The surface covered by the binder was a patch of helices and short loops on the regulator of autolytic activity from Brevibacillus. It mixed nonpolar side chains with polar and basic ones, and the binder was a helical miniprotein of 82 residues.

Target sequence: MPKGLIIRDGVRQLNKIIGMMITQELSEVGITMPQISVMRKIKDGPMTIGQLSKDLYLSCSTVSGIVDRLEREGYIERVRDTADRRVVWIHITNKFEEMANSIPVMQKEYFTELIKDLSEEEIDKIVDALQLLIRQFEKRIEERT

Starting binder: MRTPEELEKLDVLRDAFYRGRDMAKEHAEEVDEGRFRFYVQVAIAELAEERGMSAADLSLFYANEGQSDLEAEFFEIYRELQ

In silico complex, binder last:
């Protein structure tokens, strides 16, 4: 049994399970993955459509559509820059903060809670294995450049 | 046995795969599986709006389909992007 295939399939399965958990939580509050991705980007400060387009690898028209839906639902607002009124910032609202605080997957403690039943030794093994795998793949990427 | 509502969702999800492929072609020369899944989620949201459907329900329906023929179609399209 090739252990490289076991690793590949394990990583794929884990990513799929995490995605299912996120989707289930978002569906309960009526929020989509693209909306949460924009919300995560502007959580720590306002951004423009152009900045979001660059950071999310989406066209400006696609980002504008996501932002329009968030604005319609009251999660964000457009605010013109006081110094240069041609610049429009996308700001979070109080409704945004209330929603973000109610979604477990948005909390820093979320993954800690998922693994709370594991021993410290089991957690350390997982962290070490992931770090080793990450470093190995980064090495291979560097070799190709 | 699939209901008419479920068949409509499957059709919309297939349309989302192709729209997500088009987004991938516009923005990245190297698209990994996670990035393509993200583009598909964006396409699901757009198509749901256009057709008066819940994007959250479509996304949940897709997540619950598991290892269906849809997942095979997803990977066929993903392979084309490589």
């Amino acid at each position: 049994m090739p252990k490289g295939l076991i690793i590949r399939d394990g990583v794929r399965q884990l990513n799929k399970i995490i995605g299912m958990m996120i989707t289930q939580e978002l569906s309960e509050v009526g929020i989509t993955m693209p909306q949460i991705s924009v919300m995560r980007k502007i959580k720590d400060g306002p951004m423009t459509i152009g900045q979001l387009s660059k950071d999310l690898y989406l066209s400006c028209s696609t980002v504008s559509g996501i932002v329009d839906r968030l604005e319609r639902e009251g999660y964000i607002e457009r605010v013109r820059d006081t110094a240069d009124r041609r610049v429009v910032w996308i700001h979070i609202t109080n409704k945004f903060e209330e929603m973000a605080n109610s979604i477990p997957v948005m909390q820093k403690e979320y993954f800690t809670e998922l693994i709370k039943d594991l021993s410290e030794e089991e957690i350390d093994k997982i962290v070490d294995a992931l770090q080793l795998l990450i470093r190995q793949f980064e090495k291979r990427i560097e070799e190709r450049t | 046995m699939r209901t008419p509502e479920e068949l409509e969702k499957l059709d919309v999800l297939r349309d989302a795969f192709y729209r997500g492929r088009d987004m991938a072609k516009e923005h990245a020369e190297e698209v990994d599986e996670g990035r393509f899944r993200f583009y598909v989620q964006v396409a699901i949201a757009e198509l749901a709006e256009e057709r008066g459907m819940s994007a959250a329900d479509l996304s949940l329906f897709y997540a619950n389909e598991g290892q269906s023929d849809l997942e095979a179609e997803f990977f066929e399209i993903y392979r084309e992007l490589q």

All structures and binding outcomes described here were computed, and none was measured.

At the start, the binder's second helix lay along target M33, P34 and S37 and the Y57–L58 loop, while its third helix covered the target from T23 to G30. Each mutant carried a single replacement and was compared with the incumbent, the best design up to that point, beginning with the starting binder.

## Mutant 1: R35T

Judged against the incumbent, the R35T mutant's predicted hold on the target was looser. In the binder's second helix, R35 had hydrogen-bonded to the backbone of target L56 and rested against target Y57. Threonine made no lasting contact, probably because it was too short to reach that loop.

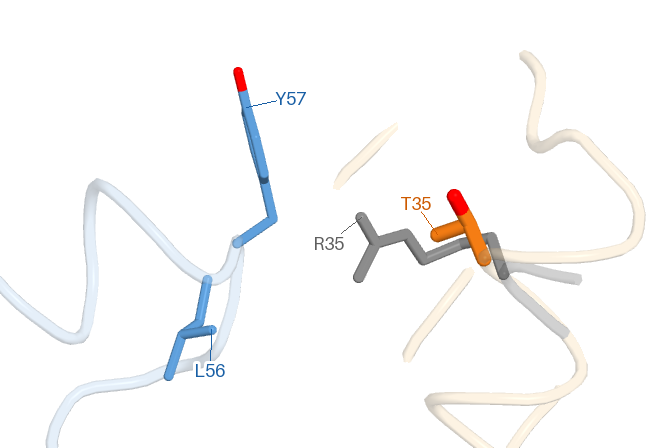
Binder replacement R35T near target L56 and Y57, with the old side chain in gray, the new one in orange and target residues in blue. Dashes in these pictures mark polar contacts in a single prediction; the text goes by what most predictions agree on, which may be fewer bonds.

## Mutant 2: E49R

E49R probably left the binder binding less tightly, according to the prediction. E49, farther along the second helix, had formed a salt bridge with target R72, whereas arginine found no stable partner. The replacement put a positive charge beside target R69 and R72, likely turning attraction into repulsion.

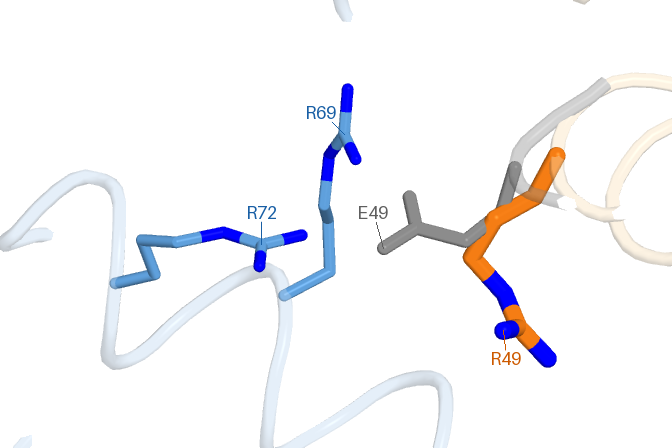
Binder replacement E49R with target R69 and R72.

## Mutant 3: E49F

E49F was predicted to make the binder bind worse. Phenylalanine only grazed target R69 and R72, and the salt bridge was gone. Since a neutral ring and a positive side chain had each lost ground here, the negative charge of glutamate appeared to be what counted.

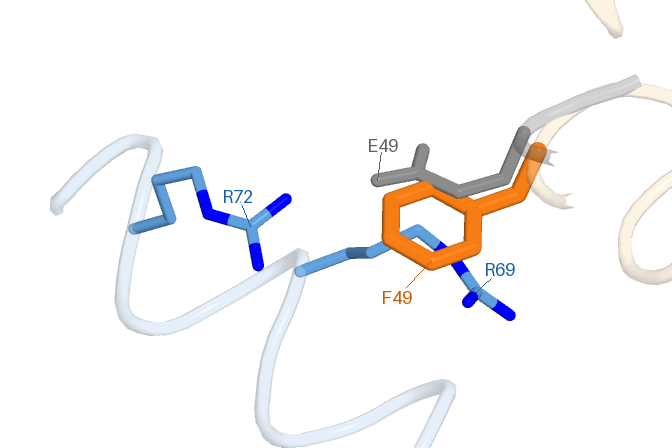
Binder replacement E49F beside target R69 and R72.

## Mutant 4: Y39W

For Y39W, the computed binding verdict was unfavorable. Y39, in the second helix, had hydrogen-bonded to the backbone of target Y57 and leaned on target L58. Tryptophan kept a hydrogen bond to that backbone but lay against Y57 instead of L58. The larger ring seemed a poorer fit, and the hydrogen bond alone did not preserve the predicted binding.

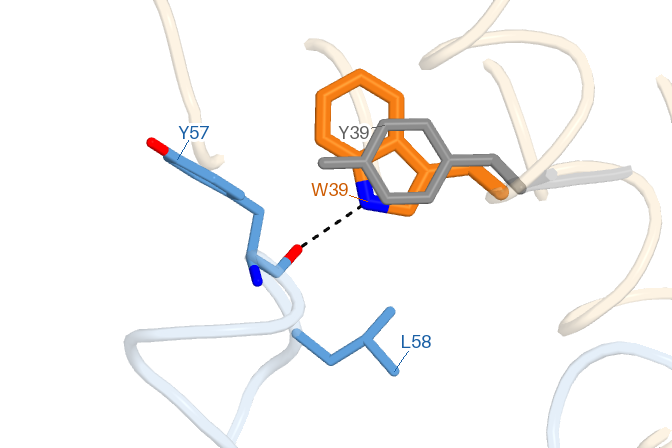
Binder replacement Y39W with target Y57 and L58.

## Mutant 5: H27N

Compared with the incumbent, the H27N mutant's modelled hold was neither firmer nor looser. H27 sat in a binder loop, against target Y57 and L58. Asparagine kept that packing and added a hydrogen bond to the backbone of target S59. The new bond may have done little more than replace one to water, and the replacement was not kept.

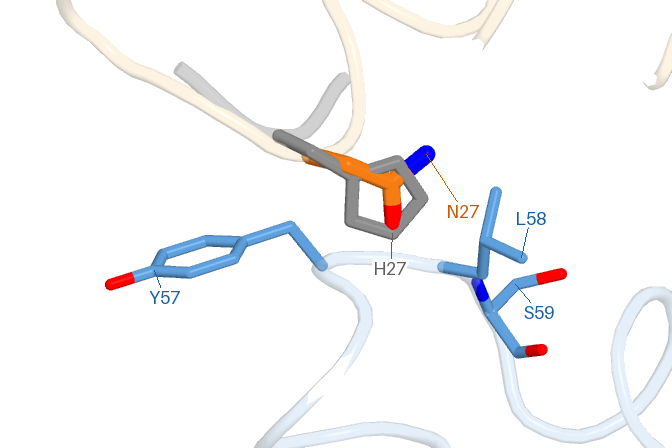
Binder replacement H27N with target Y57, L58 and S59.

## Mutant 6: R35K

R35K was expected to leave the binder binding less tightly. Lysine retained the positive charge, yet it held neither the backbone of target L56 nor the ring of target Y57. Taken with the threonine result, this suggested that the site needed arginine's reach and its flat, hydrogen-bonding guanidinium group, beyond charge alone.

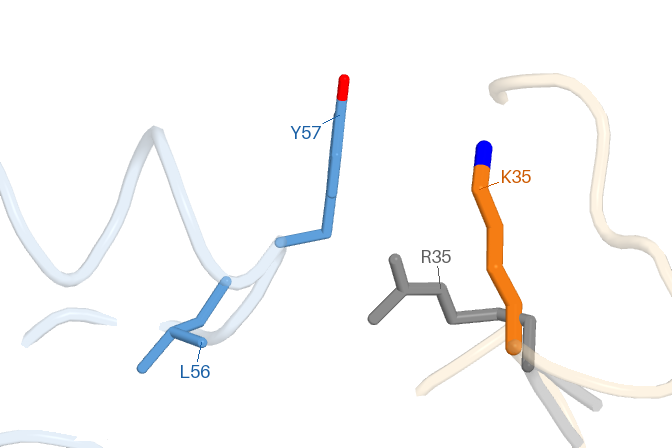
Binder replacement R35K near target L56 and Y57.

## Mutant 7: A56W

A56W made the binder bind far worse in the prediction. A56, in the third helix, had fitted against target S27 and G30. With tryptophan there, the binder could not be placed on the target with confidence. Glycine lets a neighboring helix approach closely, so there was probably no room for so large a ring.

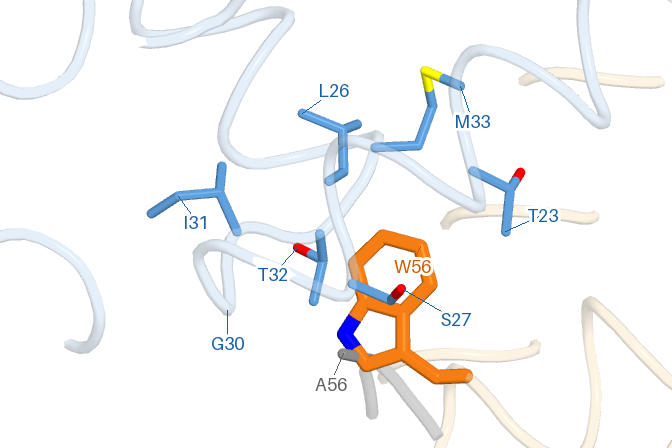
Binder replacement A56W with target T23, L26, S27 and G30 to M33.

## Mutant 8: H27V

The predicted binding verdict on H27V was neutral. Where histidine had lain against target Y57 and L58, valine merely brushed Y57. Neither adding a hydrogen bond with asparagine nor shedding contact with valine had mattered, so this loop position appeared to contribute little. Histidine stayed.

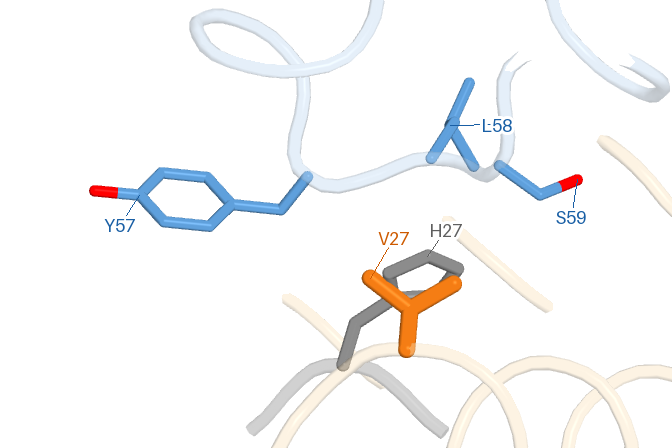
Binder replacement H27V with target Y57, L58 and S59.

## Mutant 9: A45S

Against the incumbent, the A45S mutant's computed hold was about the same. A45, in the second helix, had made only glancing contact with target T32 and R69. Serine also skimmed target P34, but its hydroxyl formed no steady hydrogen bond to the target, perhaps for lack of reach. The replacement was not adopted.

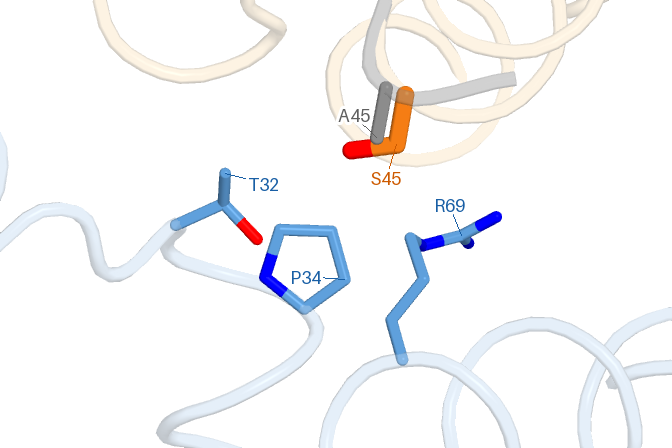
Binder replacement A45S with target T32, P34 and R69.

## Mutant 10: Y39D

Y39D was predicted to leave the binder binding much less tightly. No reliable bound arrangement emerged to compare with tyrosine's hold on the target Y57 backbone and L58. Aspartate removed the ring and put a short, charged group by a nonpolar side chain, which was probably costly. With tryptophan also worse, tyrosine seemed to have the size and chemistry this site suited.

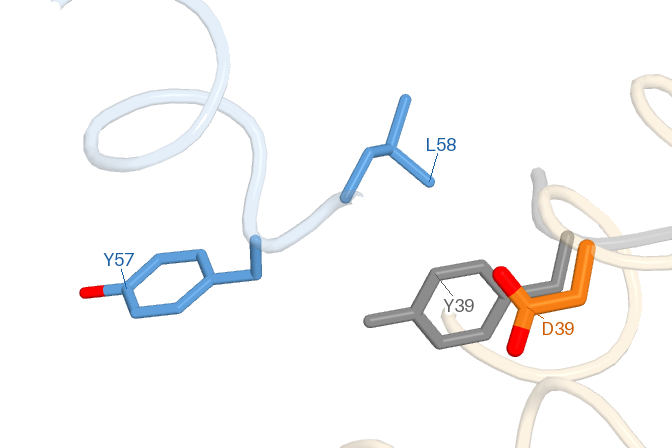
Binder replacement Y39D with target Y57 and L58.

## Mutant 11: F38L

In the model, F38L made the binder bind worse. F38, in the second helix, had spanned target P34, S37 and L58. Leucine still met P34 and L58 but lost S37, and new packing of binder Y39 on target Y57 did not make up the difference. The smaller side chain apparently filled this space less completely than the ring.

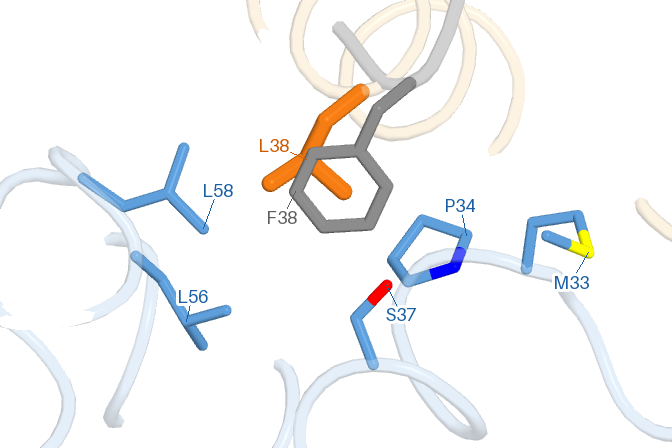
Binder replacement F38L with target M33, P34, S37, L56 and L58.

## Mutant 12: A56L

For A56L, the modelled binding verdict was unfavorable. Alanine had sat on target S27 and G30, while leucine left S27 and lay over G30, I31 and T32. Elsewhere, binder E46 gained a hydrogen bond to target T62. As with tryptophan, extra bulk probably disturbed the close seating of the third helix, and the new contacts did not compensate.

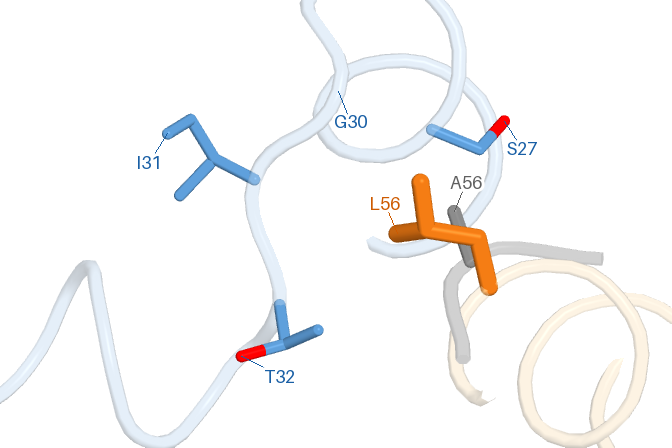
Binder replacement A56L with target S27, G30, I31 and T32.

## Mutant 13: S68D

Judged against the incumbent, the S68D mutant's predicted hold was firmer. S68, in the third helix, had made no persistent contact with the target, whereas aspartate formed a salt bridge with target K16. The gain plausibly came from pairing this lysine at the edge of the interface without giving up an existing contact. This mutant became the incumbent, and S68D was carried forward.

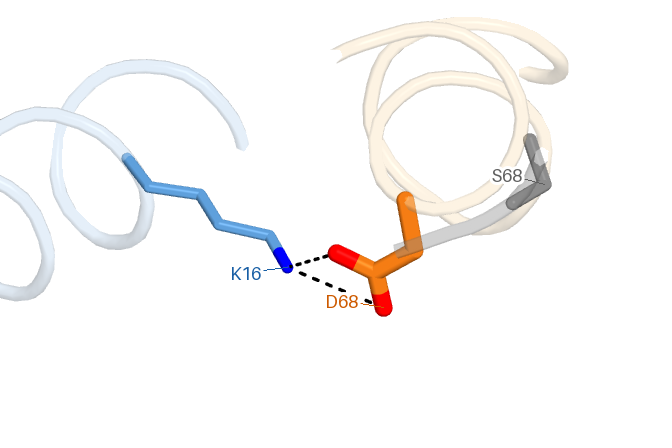
Binder replacement S68D with target K16.

## Mutant 14: A63S

A63S probably left the binder binding less tightly, going by the prediction. In the incumbent, A63 of the third helix had nestled against target M20 and T23. Serine kept only T23, and the salt bridge from binder D68 to target K16 also disappeared. A hydroxyl may have suited the methionine poorly and shifted the helix enough to separate the charged pair.

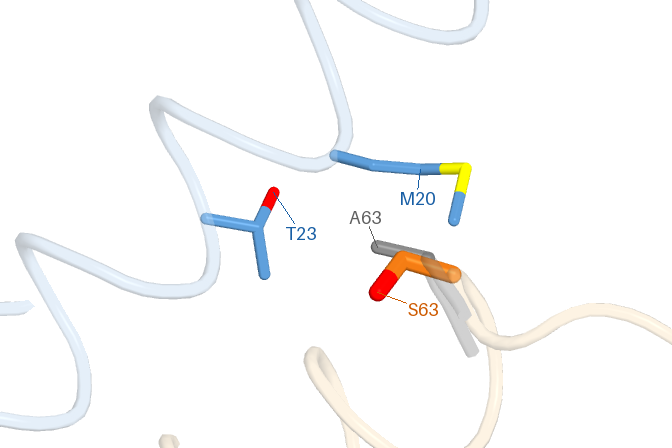
Binder replacement A63S with target M20 and T23.

## Mutant 15: L60V

With L60V, the binder was predicted to bind no differently. L60, in the third helix, had rested on target T23 and Q24, and the shorter valine made only light contact with those residues and target S27. Leucine's packing on this polar stretch may have been worth little. The incumbent kept its leucine.

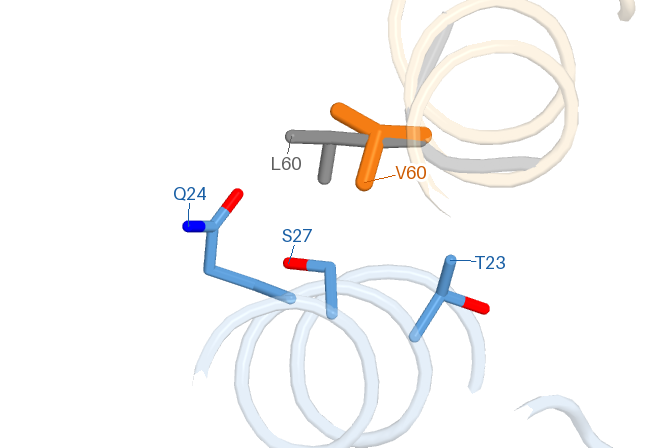
Binder replacement L60V with target T23, Q24 and S27.

## Mutant 16: A45D

The computed binding verdict on A45D was favorable. In the incumbent, alanine had only skirted target T32 and P34. Aspartate packed against them and hydrogen-bonded to T32. Binder F38 also gained packing on target P34, although binder E49 lost a salt bridge it had been making with target R69. The carboxylate seemed to reach a partner that serine's hydroxyl had not. This mutant, carrying A45D and S68D, became the incumbent.

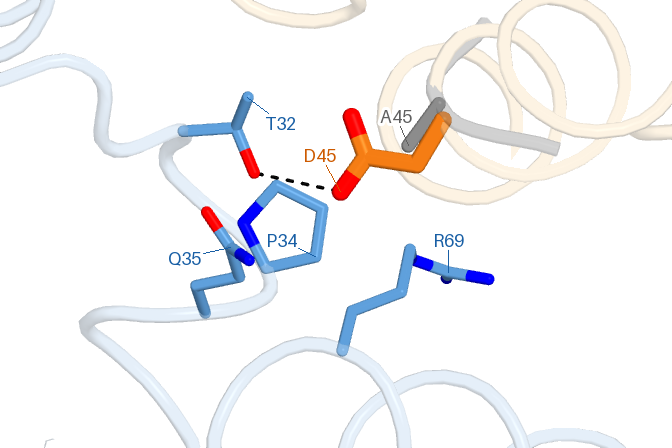
Binder replacement A45D with target T32, P34, Q35 and R69.

## Mutant 17: F38L

Set against the incumbent with its two added aspartates, the F38L mutant's predicted hold was far looser. Phenylalanine had covered target P34, S37 and L58, but leucine now reached only P34. Losing L58 as well as S37 may explain why the penalty was larger than in the starting background. Phenylalanine was retained.

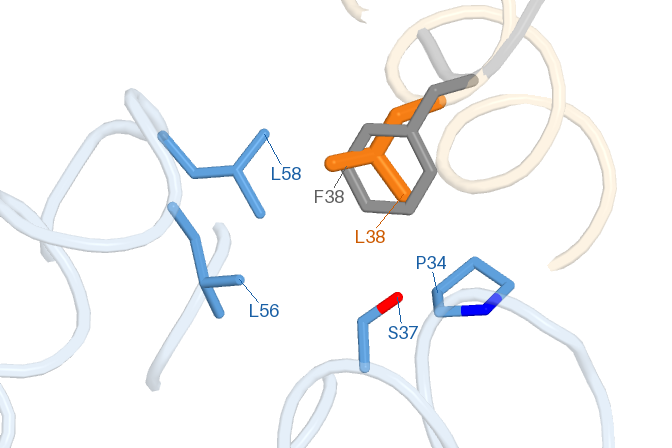
Binder replacement F38L with target P34, S37, L56 and L58.

## The resulting design and its interface

The best design overall carried A45D and S68D. It was predicted to bind far better than the starting binder, and its interface was modelled with confidence.

Final binder: MRTPEELEKLDVLRDAFYRGRDMAKEHAEEVDEGRFRFYVQVAIDELAEERGMSAADLSLFYANEGQDDLEAEFFEIYRELQ

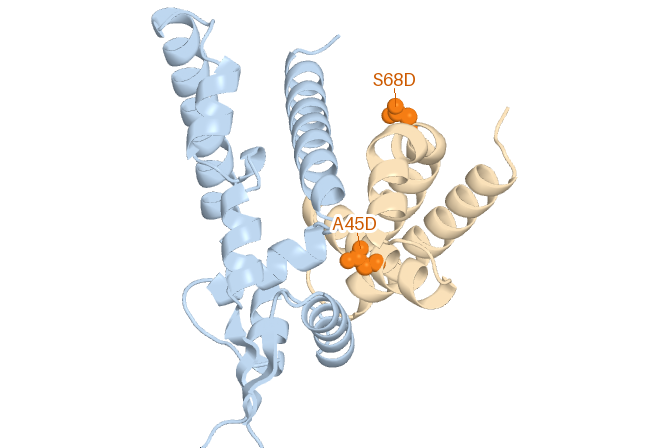
The whole final complex, with the target in pale blue, the binder in pale orange and the side chains that differ from the start as orange spheres.

The predictions favored an interface centered on the binder's second helix. Binder F38 supplied a ring spanning target P34, S37 and L58, Y39 combined packing on target L58 with a hydrogen bond to the target Y57 backbone, and R35 reached the target L56 backbone. Binder Q41 and V42 also lay against target P34 but were never varied.

Around this core, the predictions favored acidic binder side chains with a definite partner: D45 for target T32, E49 for target R72 and D68 for target K16. Binder E33 also paired with target R12 in the final model, though its contribution was untested. On the third helix, they favored alanine at binder position 56, against target S27 and G30, and at position 63, against target M20 and T23. Binder positions 27 and 60 tolerated the replacements tried without gaining from them.

The predictions argued against bulk at binder position 56, a hydroxyl at 63, loss of the negative charge at 49, leucine in place of the ring at 38, and exchanging R35 or Y39 even for a close chemical relative.